Q: The target is the crossover junction endodeoxyribonuclease RuvC from Bacteroidia.

Target sequence: MTPTEKYRIMGIDPGTNYMGYGVLEIDGRSVRSVVLGDIDLHKLSDPYVKLRYIFERVGALIDQYAPREVALESPFFGENVQSMLKLGRAQGVAMAAALSRGLPVSEYAPMRIKQSITGRGSAAKEQVAAIVCRILSLEQPPKRLDATDGMAVALCHHFTISNPLNAAMGNERVKGLGGGKKAVSKGGSQSWEKFLREHPDREIK

Starting minibinder sequence: QTDEELQDFLFRIFDAYEHLGDPEAGFEHAFAVLAVERPELDPDDPADSRVLSRKVRRQALRWVAAYQ

Structure prediction before any mutation:
């Protein structure tokens, strides 16, 4: 029996009006929500003030909740160039807050996050939120779905690092700066065949 | 999402959560997905197999019985 270490993963959904976040705690085989919410940026009109505020708030959240690793959603699937540039800067500043504290950082495409949670990369945010709330036993969904989007990033990362099969479910894996993971695509119904071979008493005939 | 793609994902969920050592959470995750993707199915009716292959459903039910 391996001694289990309790640790936390922080997930971030970058945004220019609201930046969602969730902190997931892993304790052996169990997983629970520590906190989820959003950083409200919508009243800040100065784009440079916005970037400083993101850096300060993400850093404060890291200091408060002490995650071991940080995962972010990639902002590059935006609808136009200007939005993509703004999201890129917001993500970069959030990433810098984590890196300045020596934390490894991983990135995930929006389709990969949705696919890891729902099996469908095109899932609506409401569908992702419903599943996240159920698997984390949240009695009430957050006011803004940005918070469950942030938590979904943390869950996607947890599934990726904890399960070789889940790591094969995505299109692309962004390398974590502290971990150095490679993009891998592997698995499918052959994983189930292996399970039945190794556990013949569970086969239905 | 086709029935085959959904069933393949459910297989991956069960395998992933067995690897994590928490198959009961795997059923909760799988049923949450089914509630979203096939809302007409009754997740509490073990005989409801319109979406799941007979093989997948029987394995899931055997695991529920083994871990209750």
């Amino acid at each position: 029996m391996t001694p289990t270490e309790k640790y936390r993963i922080m997930g971030i959904d970058p945004g220019t009006n609201y930046m969602g976040y969730g902190v997931l705690e892993i304790d052996g085989r169990s997983v629970r929500s520590v906190v989820l919410g959003d950083i409200d940026l919508h009243k800040l009109s100065d784009p440079y003030v916005k970037l400083r505020y993101i850096f300060e708030r993400v850093g404060a959240l890291i200091d408060q909740y002490a995650p071991r690793e940080v995962a972010l959603e990639s902002p590059f699937f935006g609808e136009n160039v200007q939005s993509m540039l703004k999201l890129g800067r917001a993500q970069g500043v959030a990433m810098a807050a984590a890196l300045s504290r020596g934390l490894p950082v991983s990135e995930y495409a929006p389709m990969r996050i949705k696919q890891s949670i729902t099996g469908r990369g095109s899932a609506a945010k409401e569908q992702v939120a419903a599943i996240v709330c159920r698997i984390l036993s949240l009695e009430q969904p957050p006011k803004r779905l940005d918070a469950t989007d942030g938590m979904a990033v943390a869950l996607c990362h947890h599934f990726t690092i904890s399960n070789p099969l889940n790591a094969a479910m995505g299109n692309e894996r962004v390398k974590g700066l502290g971990g150095g993971k490679k993009a891998v695509s592997k698995g499918g119904s052959q994983s189930w065949e292996k399970f039945l071979r190794e556990h013949p008493d569970r086969e239905i005939k | 999402q086709t029935d085959e793609e959904l069933q393949d994902f459910l297989f991956r969920i069960f395998d992933a959560y067995e690897h994590l050592g928490d198959p009961e959470a795997g059923f909760e995750h799988a049923f949450a997905v089914l509630a979203v993707e096939r809302p007409e199915l009754d997740p509490d009716d073990p005989a409801d197999s319109r979406v799941l292959s007979r093989k997948v459903r029987r394995q899931a039910l055997r695991w529920v019985a083994a871990y209750q």

A: Every structure here is a computed model of binder and target, and every binding outcome is predicted rather than measured.

Q: The first trial makes two mutations in the binder, Ala16Leu and Glu28Lys. How would you characterise the outcome?

A: Predicted binding improves, so this variant becomes the reference, the best design so far, on which the next trial is built. In the binder's first helix, Leu16 keeps alanine's contact with target Asn163 and also reaches Phe159. In its second helix, Lys28 gives up glutamate's salt bridge to target Arg134, but lies against Arg134 and Ile135 and hydrogen-bonds to Ser137. The added nonpolar contact may help, though the binder also shifts and neither mutation can be credited alone.

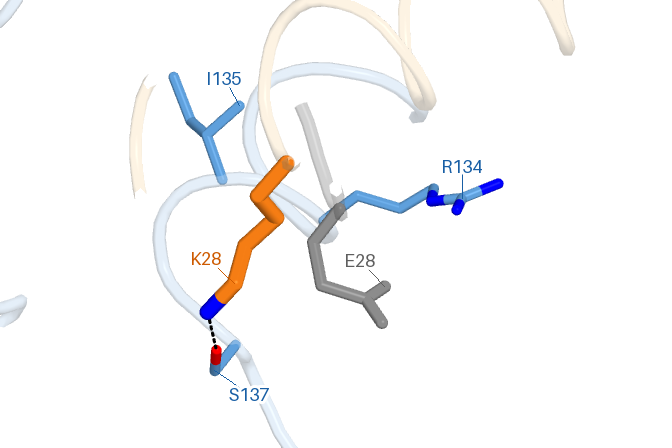
Glu28Lys is shown with the old side chain in gray, the new one in orange, and target Arg134, Ile135 and Ser137 in blue. Throughout, dashed lines are the polar contacts of just the one model drawn; some don't hold up in repeat predictions, and the text doesn't count them.

Q: Suppose I claim that the Tyr67Asn variant is a better binder than the reference. Do you agree?

A: I disagree; it's predicted to be about equal, and the reference stays. Position 67 is in the binder's third helix, where neither side chain keeps a lasting contact with the target.

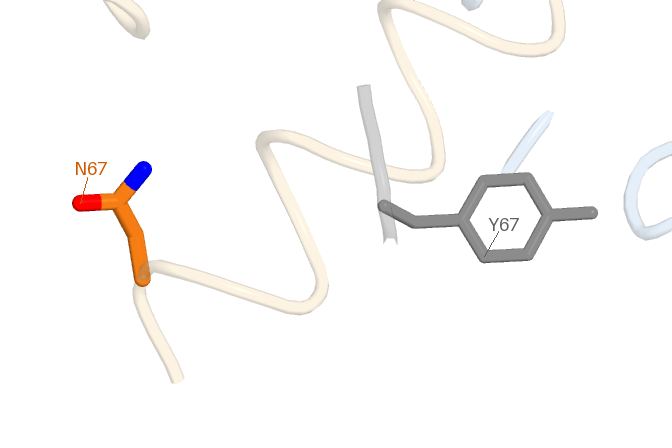
Tyr67Asn is shown with no target residue near enough to draw.

Q: Is binding lost when Asp22Asn accompanies Tyr67Asn?

A: No, the prediction is a gain, and both mutations are carried forward. Asp22, in a binder loop, only grazes target Arg29 and Ser30, whereas Asn22 hydrogen-bonds to the backbone of Arg29. An amide can donate a hydrogen bond, which a charged carboxylate cannot. Since Tyr67Asn alone makes little difference, Asn22 is the likely source of the gain.

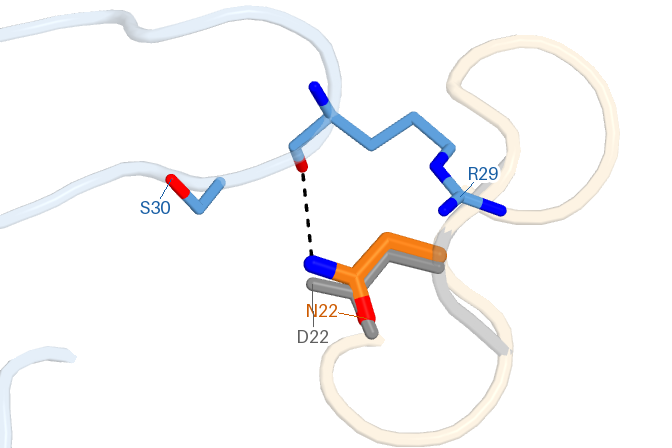
Asp22Asn is shown beside target Arg29 and Ser30.

Q: Does His29Phe hurt or help binding?

A: It hurts predicted binding badly and is dropped. His29, in the binder's second helix, hydrogen-bonds to the backbone of target Ile117 while resting against Ile135 and Phe159. Phenylalanine touches all three, plus Ile131, but cannot make that bond. The binder shifts, and its Ala32 loses contact with target Ile131. Extra hydrophobic contact seems a poor substitute for histidine's polar ring.

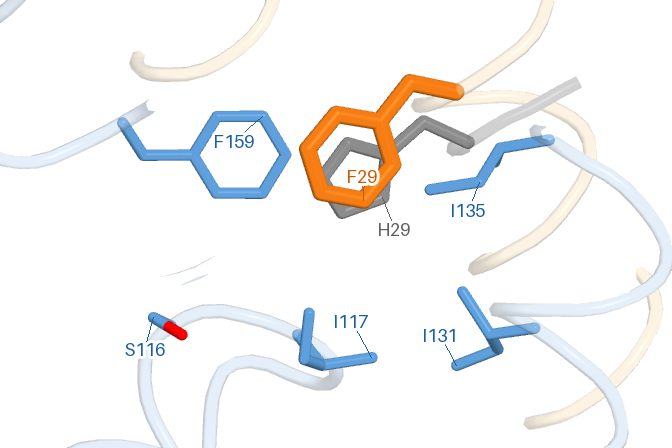
His29Phe is shown among target Ile117, Ile131, Ile135 and Phe159.

Q: What is the outcome of Leu16Trp with Asn22Ile?

A: Predicted binding is severely impaired, so the reference stands. There, binder Leu16 touches target Phe159 and binder Asn22 bonds to the backbone of target Arg29. The variant cannot be placed reliably, so its contacts are unknown. Tryptophan may be too bulky, and isoleucine's side chain cannot hydrogen-bond, but the two effects cannot be separated.

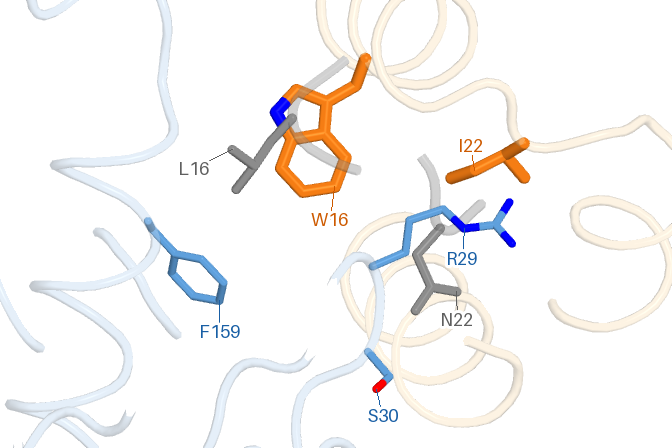
Leu16Trp and Asn22Ile are overlaid on the earlier pose, near target Arg29, Ser30 and Phe159.

Q: The Glu37Lys variant binds better than the reference: agree or disagree?

A: Disagree; the predictions put them about level, and Glu37 stays. This second-helix glutamate forms a salt bridge with target Arg120. Lysine instead leans on target Thr118 and hydrogen-bonds to its backbone, while binder Val36 gains contact with target Ala130. These new interactions may offset the lost charge pair.

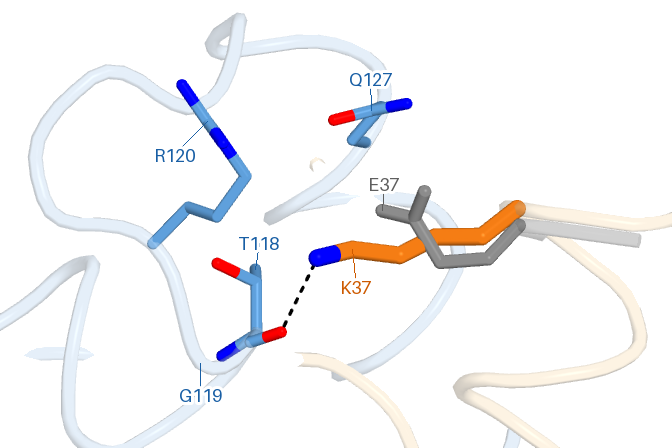
Glu37Lys is shown with target Thr118, Gly119, Arg120 and Gln127.

Q: Is binding lost with Gln1Asp and Val36Ile?

A: Yes, predicted binding declines, and neither is kept. At the binder's N-terminus, Gln1 hydrogen-bonds to the backbone of target Gly119 and rests on Arg120, while the shorter aspartate holds on to neither. In the second helix, Ile36 meets target Gln127 and Ile131 just as valine does. The lost terminal contacts are a plausible cause, despite gains elsewhere, but isoleucine's bulk could also contribute.

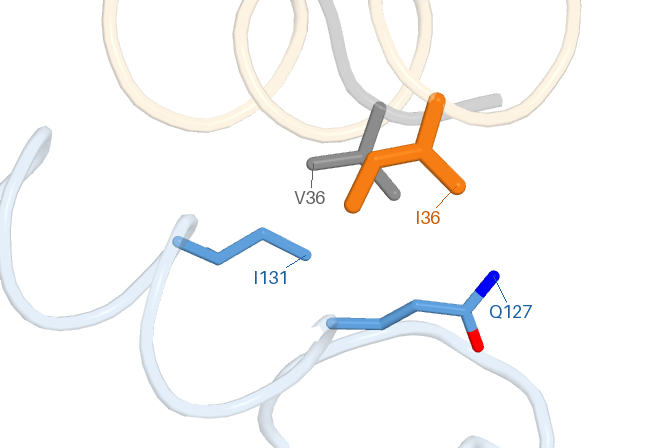
Val36Ile is shown against target Gln127 and Ile131.

Q: Say whether Phe9Leu hurts or helps.

A: It hurts, with a large predicted loss, so Phe9 remains. From the binder's first helix, its ring covers target Ser116, Ile117, Thr118 and Gly119. Leucine reaches only Gly119, and binder Gln1 no longer rests on target Arg120. This stretch appears to need a broad, flat side chain, which leucine does not supply despite being hydrophobic.

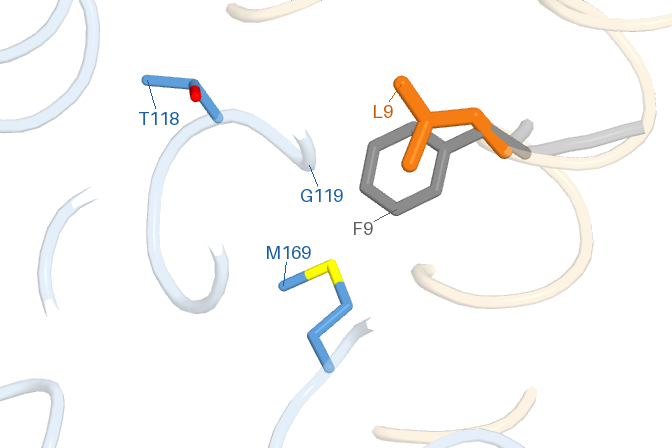
Phe9Leu is shown with target Thr118, Gly119 and Met169.

Q: How would you characterise binding with Ala35Arg?

A: It is essentially unchanged in the prediction, and the mutation is not kept. Ala35, in the binder's second helix, just brushes target Arg134. Arginine lies against that residue but brings two positive charges together, so added contact and repulsion may roughly cancel.

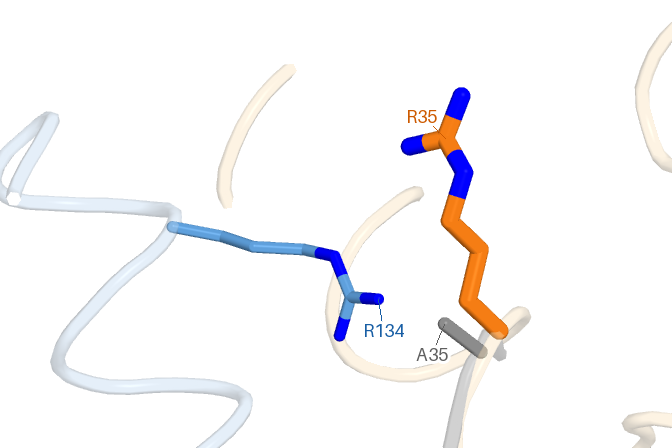
Ala35Arg is shown next to target Arg134.

Q: Would you agree that Lys28Tyr with His29Glu makes a better binder than the reference?

A: No, it's predicted to bind far worse and is set aside. In the reference, binder Lys28 touches target Ile135 and bonds to Ser137, while binder His29 bonds to the backbone of target Ile117. No dependable arrangement emerges for the variant. A carboxylate beside the target's nonpolar Ile135 and Phe159 could be costly, though the tyrosine may share the blame.

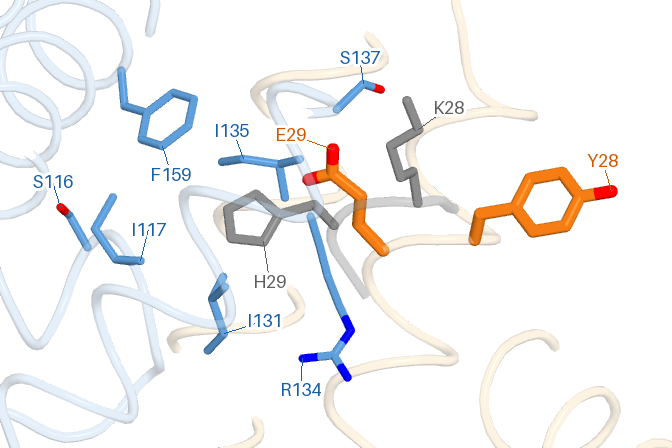
His29Glu and Lys28Tyr are overlaid on the earlier pose, near target Ile117, Ile135, Ser137 and Phe159.

Q: Is binding lost with Tyr17Phe and His19Arg?

A: Yes, computed binding falls sharply, and both first-helix mutations are dropped. Phe17 touches target Phe159 as tyrosine does. His19 hydrogen-bonds to the backbone of target Ser162 and contacts Pro164, whereas Arg19 bonds to target Asn163 and contacts Val184 as the binder shifts. That exchange may be unfavorable, but a role for the missing tyrosine hydroxyl cannot be excluded.

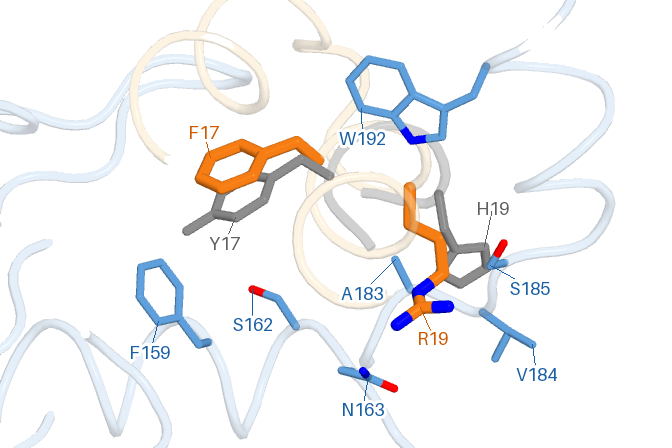
His19Arg and Tyr17Phe are shown with target Phe159, Ser162, Asn163 and Val184.

Q: Does His29Leu help or hurt?

A: It is predicted to hurt greatly, so His29 stays. The variant has no trustworthy placement on the target. Leucine could suit target Ile135 and Phe159, but like phenylalanine it cannot make histidine's hydrogen bond to the Ile117 backbone. Both single mutations suggest that this bond matters.

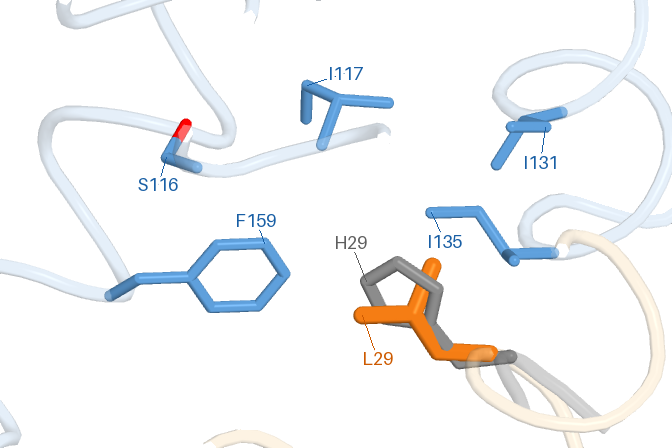
His29Leu is overlaid on the earlier pose, among target Ile117, Ile131, Ile135 and Phe159.

Q: Characterise the outcome of Ala32Arg.

A: Modelled binding is heavily impaired, and the reference is unchanged. Ala32 sets its methyl group from the binder's second helix against target Ile131 and Arg134. The variant's position is too uncertain to read contacts from, but a long, positive side chain probably lacks room here and may be repelled by Arg134.

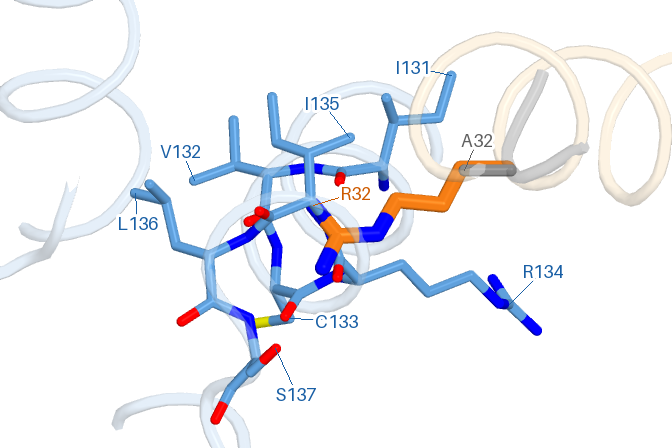
Ala32Arg is overlaid on the earlier pose, beside target Ile131, Arg134 and Ile135.

Q: Take the claim that Phe9Leu with Ala32Asn beats the reference. Agree or disagree?

A: Disagree; it's expected to bind far worse, and neither mutation is kept. Binder Phe9 normally spans target Ser116 to Gly119, and binder Ala32 meets target Ile131 and Arg134, but this variant yields no convincing complex. Phe9Leu is already very damaging alone, so the trial says little about asparagine at position 32.

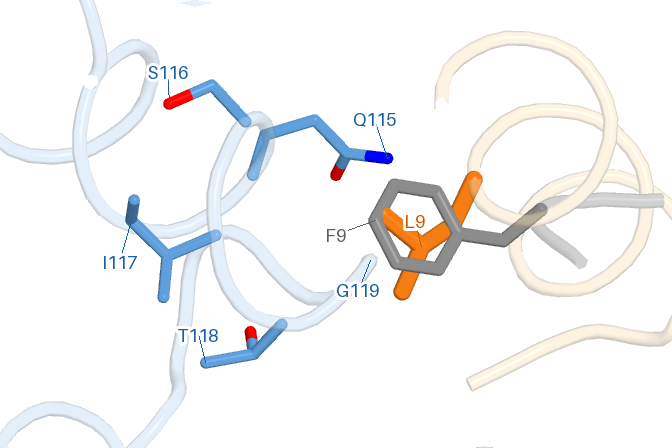
Phe9Leu is overlaid on the earlier pose, along target Gln115 to Gly119.

Q: Is binding lost with Gln1Met?

A: No, there is a large predicted gain, and this becomes the reference. Met1 gives up glutamine's hydrogen bond to the backbone of target Gly119 and lies against both Gly119 and Arg120. The binder also resettles: its Phe14 backbone hydrogen-bonds to target Trp192, its Asp15 bonds to target Asn166, and its Glu18 meets target Gly188. A flexible, nonpolar side chain may suit the target loop, although these more distant contacts could explain part of the gain.

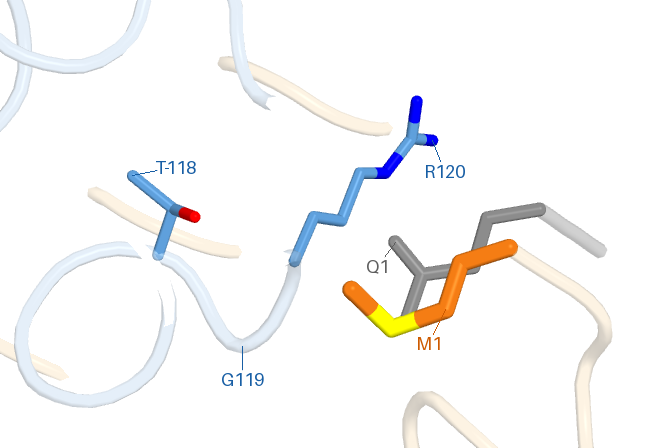
Gln1Met is shown with target Thr118, Gly119 and Arg120.

Q: Say whether Leu16Ala with Phe31Tyr hurts or helps.

A: The pair hurts predicted binding and is not kept. Going back to alanine at binder position 16 trades contact with target Phe159 for Met169. In the second helix, Tyr31 rests on target Arg134 as phenylalanine does. Other contacts appear elsewhere, but binder Asp44 loses its salt bridge to Arg134. Losing that bridge or the leucine contact could explain the decline, and neither mutation is tested alone.

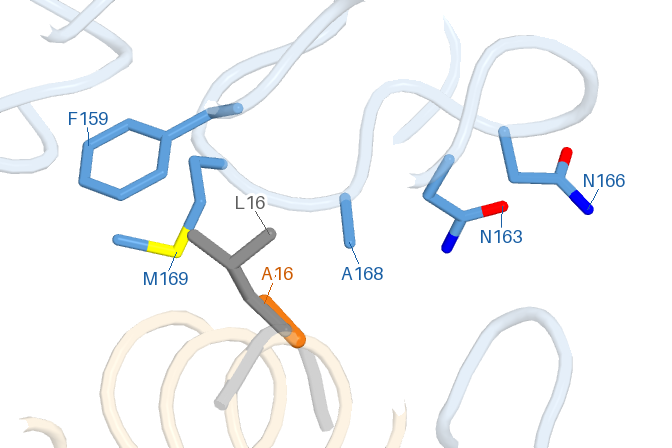
Leu16Ala is shown with target Phe159, Asn163, Asn166 and Met169.

Q: Which design comes out best overall?

A: The reference established by Gln1Met, which is predicted to bind far better than the start and has a confidently modelled interface. It carries Gln1Met, Ala16Leu, Asp22Asn, Glu28Lys and Tyr67Asn, the last probably as a passenger.

Final sequence: MTDEELQDFLFRIFDLYEHLGNPEAGFKHAFAVLAVERPELDPDDPADSRVLSRKVRRQALRWVAANQ

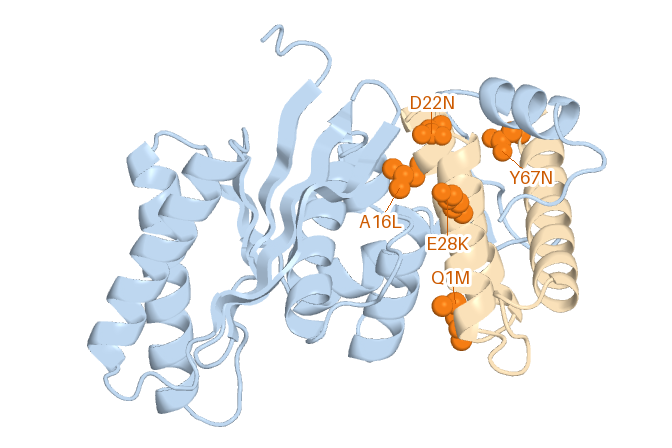
The whole final complex is shown with the target in pale blue, the binder in pale orange, and side chains that differ from the start as orange spheres.

Q: What does this target want from a binder?

A: The predictions most clearly favor a broad aromatic ring at binder position 9, over target Ile117 to Gly119, and histidine at 29, bonding to the target's Ile117 backbone beside Ile135 and Phe159. They also favor a small residue at 32, against target Ile131 and Arg134, and methionine at 1, along target Gly119 and Arg120. Asparagine at 22 appears useful for bonding to the backbone of target Arg29. Support for binder Leu16, Tyr17, His19 and Lys28 is less direct, because it comes from paired mutations. Binder Phe14, Phe27 and Trp63 also gather around target Trp192, though no trial tests them.

The substitutions tried at binder positions 35, 37 and 67 make little predicted difference. The changes to avoid are a purely hydrophobic replacement for His29, a smaller aliphatic residue for Phe9, and a long, positive side chain in place of Ala32.